# Shaping a minibinder for a Nitrospira acetyltransferase

We began with a small helical binder lying across a mostly helical patch of an acetyltransferase from Nitrospira.

Target: MLIMAGLVLRQIGYWSSLEKAAPMWRKLWLRIKYDCYVSMKAHIYHPDKIVLGRGAHIYQDAILNFKSSHSGHSPSIAIGCDSKVLPSAKIIPQQGYVKIGNNCTIQYGCLLYGVGGLEIGNNTRIAAYTVITPMNHIYSDLGTPIWKQGETAIGIKIGSDVWIGCGAKVLDGVTIGDGAVVGAGSVVTKSIPPYSVAAGVPARVIKMRDGRMPEAQIS

Starting binder: MSKYTKEELQEMMDELEESGDSEAMLDKLKNDPEFLEFVLDEKMPDLKPQVKKNPSLVNKMFR

At one end, binder E17 hydrogen-bonded to target W25. In the middle, binder M25, L26, M44, L47 and M61 covered a hydrophobic surface formed by target M24, W25, L28, W29 and I32. At the other end, the binder's tail met target R31, D35 and Y37.

All structures and outcomes here were computed, and none was checked by experiment. Each trial mutated the best binder so far, which we'll call the working design.

## 1. S22D

Binder S22, in helix 2, rested against target M24 and M40. Placing S22D in the working design left predicted binding about where it was. The aspartate kept M24 but lost M40, apparently at little cost. We kept the serine.

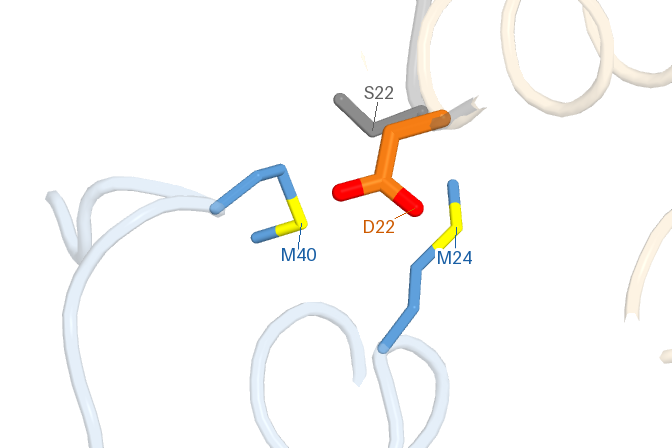
S22D beside target M24 and M40, with the old side chain gray, the new one orange and target residues blue. Throughout, dashed lines are the polar contacts of just the one model drawn; the discussion ignores those that don't recur across predictions.

## 2. Q50F

Binder Q50, in helix 4, hydrogen-bonded to the backbone of target K33. Variant Q50F was predicted to be a poorer binder. The ring lay against target I32 but could not make that bond, and binder D46 and K60 lost contacts too. Its bulk may have disturbed the surrounding fit, and glutamine stayed.

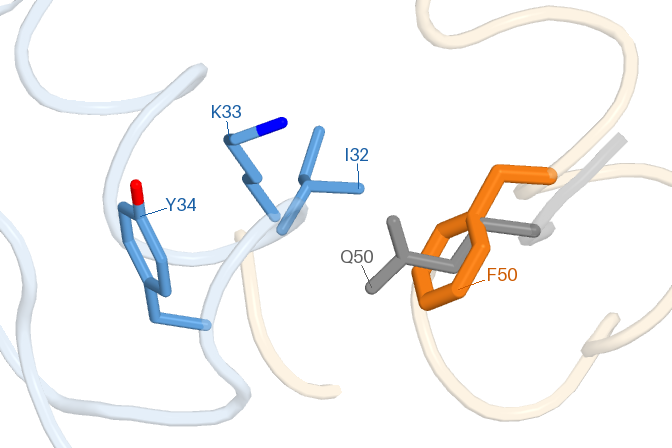
Q50F with target I32, K33 and Y34.

## 3. M25F

Binder M25, in helix 2, touched only target M24. Under M25F, the modelled interface became stronger. Phenylalanine reached target M24, W25 and L28, so its broad ring probably covered this hydrophobic patch better, outweighing a backbone hydrogen bond lost between binder M61 and target R31. M25F joined the working design.

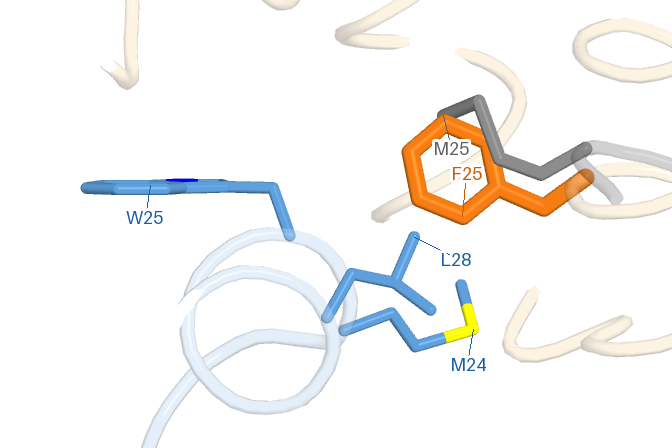
M25F with target M24, W25 and L28.

## 4. E17N

Binder E17, in helix 1, now lay against target P23 and M24 and hydrogen-bonded to the backbone of M24 and W25. E17N brought a large drop in predicted binding. No reliable pose emerged. Asparagine is shorter and uncharged, and either difference could have undermined those bonds. We kept glutamate.

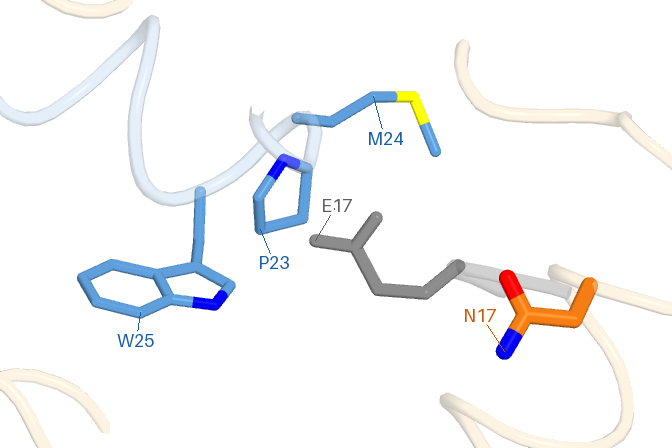
E17N overlaid on the earlier pose, with target P23, M24 and W25.

## 5. K43R+R63Q

Binder K43, in helix 3, leaned on target W25, while the terminal R63 touched target Y37 and bonded through its backbone to target R31. The pair shifted predicted binding sharply downward. R43 still met W25, and Q63 touched R31 and Y37 and bonded to the target's C36 backbone. However, binder E17 lost its backbone bonds to the target. That may explain the drop, though we couldn't assign it to either mutation. Neither was kept.

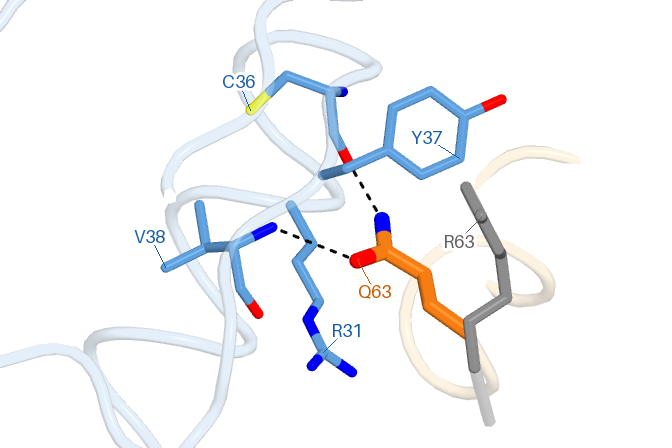
R63Q with target R31, C36, Y37 and V38.

## 6. K43T+M44W

Here binder K43, on target W25, changed along with M44, a loop residue nestled against target L28 and W29. The variant was predicted to bind far more weakly, and it had no dependable pose. Threonine may have been too short, or tryptophan too bulky. We dropped both.

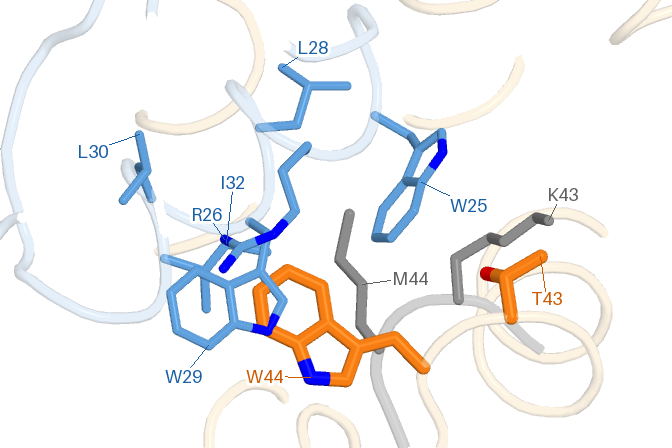
K43T+M44W overlaid on the earlier pose, near target W25, L28, W29 and I32.

## 7. E17D

Back at binder E17, which held the backbone of target M24 and W25, this mutation kept the charge and removed one carbon. The modelled interface became much weaker, with no convincing placement. Since aspartate fared as badly as asparagine, reach seemed to matter, and charge alone was not enough. Glutamate stayed.

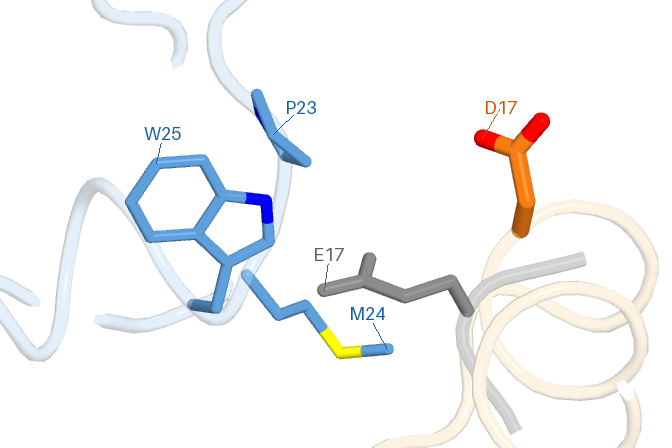
E17D overlaid on the earlier pose, with target P23, M24 and W25.

## 8. D46I+L57I

Binder D46, in helix 4, touched and hydrogen-bonded to target W29, and L57, in helix 5, rested against target D35. With two isoleucines, predicted binding fell steeply and the pose was uncertain. Isoleucine cannot accept a tryptophan's hydrogen bond, and its branching suits helices less well than leucine's. Either could have contributed, and we kept neither mutation.

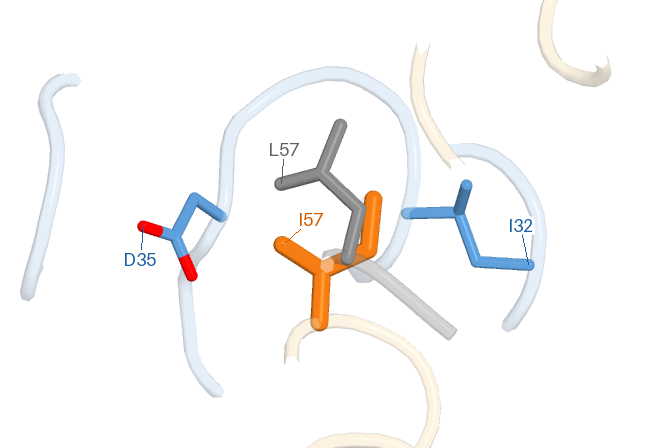
L57I with target I32 and D35.

## 9. L16N

Binder L16, in helix 1, only grazed target M24. L16N shifted predicted binding strongly for the worse. Asparagine did contact M24, but its binder neighbor E17 lost its packing and its bond to the target's W25 backbone. Perhaps leucine helped position helix 1, and we retained it.

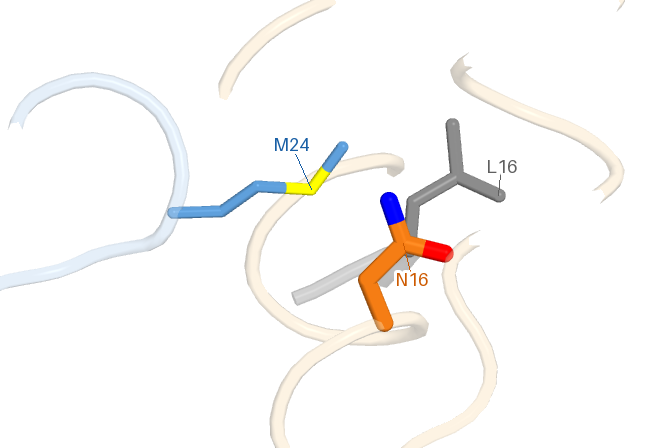
L16N beside target M24, with the old binder overlaid on the new pose.

## 10. F25L+L47V

Binder F25 covered target M24, W25 and L28, while L47, in helix 4, met target W29, I32 and K33. This variant came out as a much poorer binder in the prediction. V47 kept all three partners, but L25 reached only M24, and binder E17 lost contacts. The missing ring was a plausible cause, though valine could have shared the blame. Both were discarded.

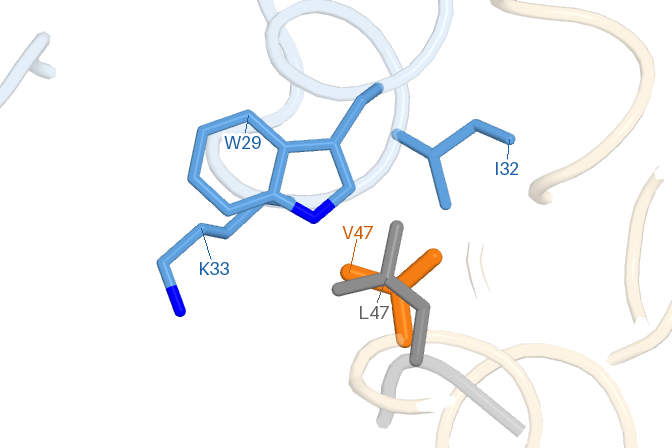
L47V with target W29, I32 and K33, the old binder overlaid on the new pose.

## 11. F25L+L47E

The same mutation of binder F25, over target M24, W25 and L28, now came with a charge replacing L47, beside target W29, I32 and K33. The modelled interface weakened greatly, and no trustworthy pose was found. A carboxylate likely sat poorly among hydrophobic side chains, but F25L prevented a clean reading. The working design stood.

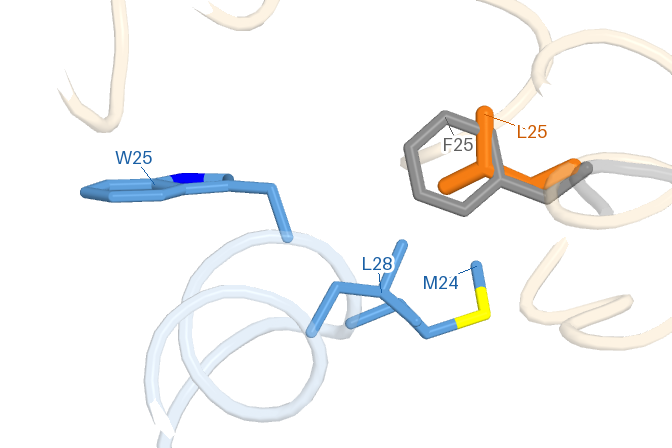
F25L overlaid on the earlier pose, with target M24, W25 and L28.

## 12. K60R+M61L

In helix 5, binder K60 contacted target R31 and formed a salt bridge with target D35, while M61 sat on target L28 and I32. Together, these mutations improved predicted binding.

R60 kept the salt bridge, lay along target R31, I32 and D35, and bonded to the I32 backbone. L61 kept methionine's partners and added a backbone bond to R31. Binder R63 also paired with D35, while binder Q50 and L57 lost their contacts with target K33 and D35, respectively. The richer polar network probably helped, although neither mutation was tried alone. Both entered the working design.

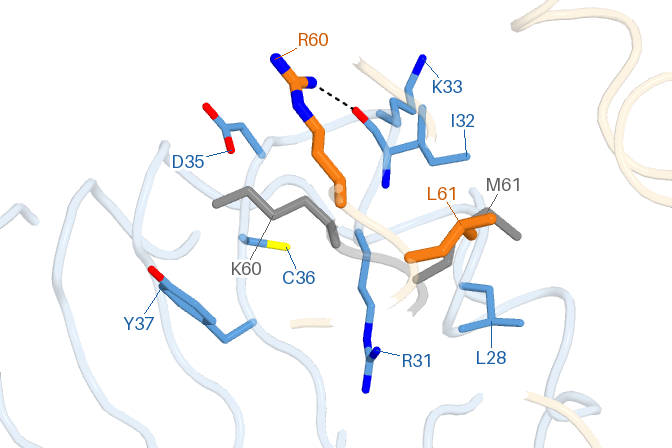
K60R+M61L with target L28, R31, I32, D35 and their neighbors.

## 13. E17D

In this new background, binder E17 still touched target P23 and M24 and bonded to the M24 and W25 backbone. The aspartate variant was predicted to bind far more weakly. It kept P23 and the bond to M24, but lost the M24 packing and the bond to W25, again suggesting too short a reach. We kept E17.

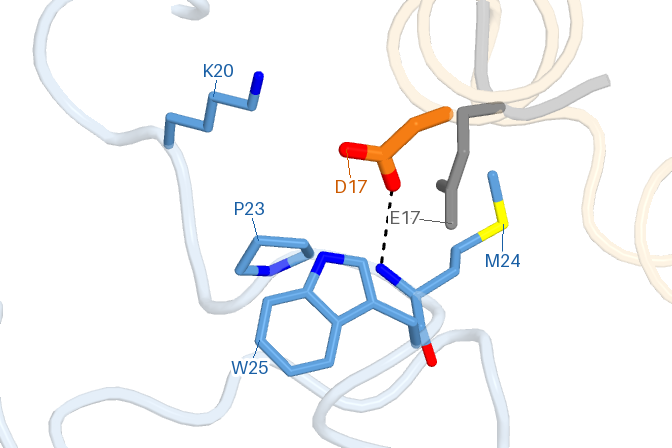
E17D with target K20, P23, M24 and W25.

## 14. S22A+Q50I

Binder S22 touched target M40, and Q50 now had no lasting target contact. Under this pair, the modelled interface became much weaker. A22 kept M40 and I50 skimmed target I32 and K33, but the binder moved, and its E17 lost the bond to target W25. The local contacts didn't explain that movement. Neither mutation stayed.

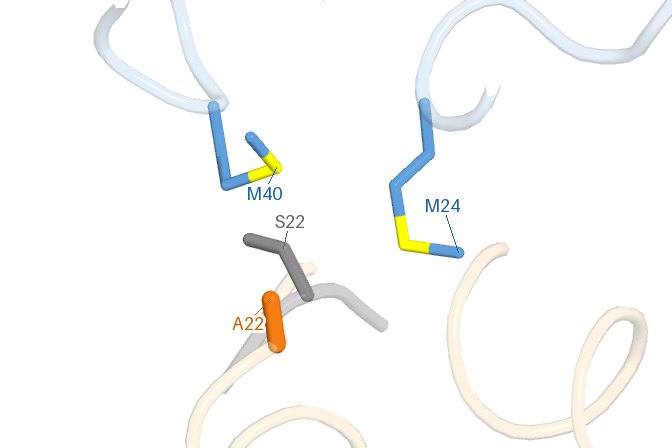
S22A with target M24 and M40.

## 15. R60Q

Binder R60 lay along target R31, I32 and D35, bonding to the I32 backbone and pairing with D35. R60Q cut predicted binding sharply. Glutamine still contacted R31 and hydrogen-bonded to D35, but the salt bridge and I32 contacts vanished, as did binder E17's bonds to the target backbone. A long, positive side chain seemed important, so arginine stayed.

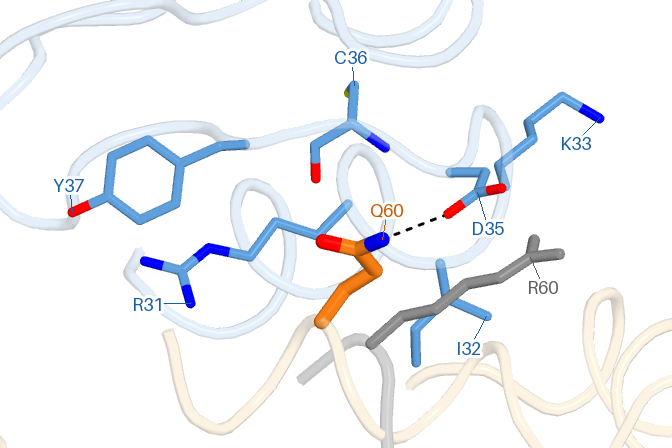
R60Q with target R31, I32, D35 and their neighbors.

## 16. E11K+L16F

In helix 1, binder E11 had no regular target partner, and L16 just brushed target M24. The variant's predicted binding roughly matched the working design's. K11 stayed clear of the target and F16 only brushed M24, so position 16 apparently tolerated another large hydrophobic residue. We adopted neither mutation.

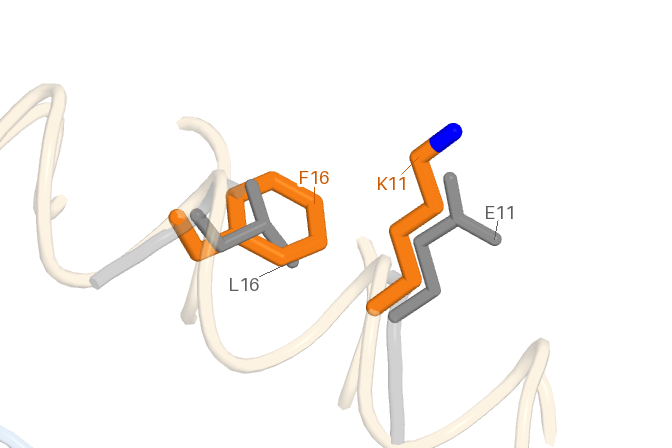
E11K+L16F, with no target residue close enough to be drawn.

## 17. L57A

Binder L57, in helix 5, was by now in only light contact with target I32. Under L57A, the modelled interface became weaker. Alanine made no persistent target contact, and although other contacts appeared, binder E17 lost its bond to target W25 and binder L26 left target L28. Leucine may have supported the binder's own packing, and we kept it.

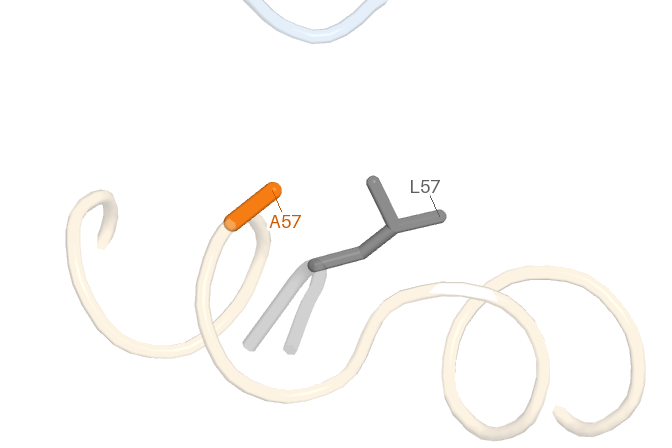
L57A, with the old binder overlaid on the new pose and no target residue close enough to be drawn.

## What this target wants

The best design carried M25F+K60R+M61L. It had a confidently modelled interface and far better predicted binding than the start.

Final binder: MSKYTKEELQEMMDELEESGDSEAFLDKLKNDPEFLEFVLDEKMPDLKPQVKKNPSLVNRLFR

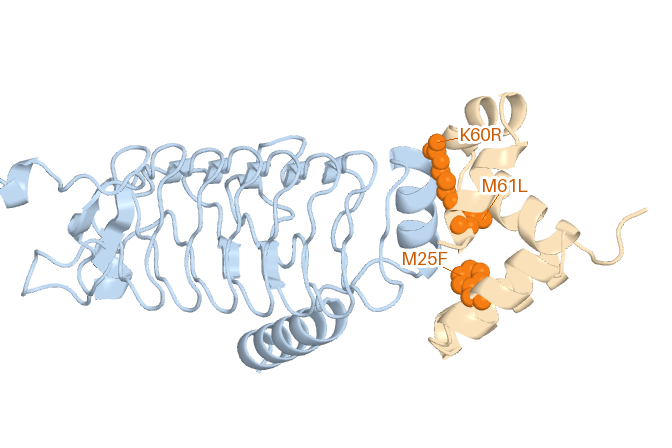
The final complex, with the target pale blue, the binder pale orange and the side chains that differ from the start as orange spheres.

The predictions favored a hydrophobic center held between two polar anchors. One anchor was glutamate at binder position 17, long enough to reach the backbone of target M24 and W25. The other was a positive side chain at binder position 60, paired with target D35. The best version used arginine there, alongside binder L61 and R63.

Between the anchors, the predictions favored an aromatic ring at binder position 25, against target M24 and W25. Binder L26, M44, L47 and L61 covered target L28, W29 and I32, while binder K43 lay on target W25 and binder D46 hydrogen-bonded to target W29. Support for these individual side chains was less direct, since they changed only in pairs or not at all.

The predictions argued against shortening binder E17, neutralizing position 60, or placing phenylalanine at 50, asparagine at 16 or alanine at 57. Even residues that hardly touched the target could matter, and many weaker variants lost E17's contacts through mutations made somewhere else.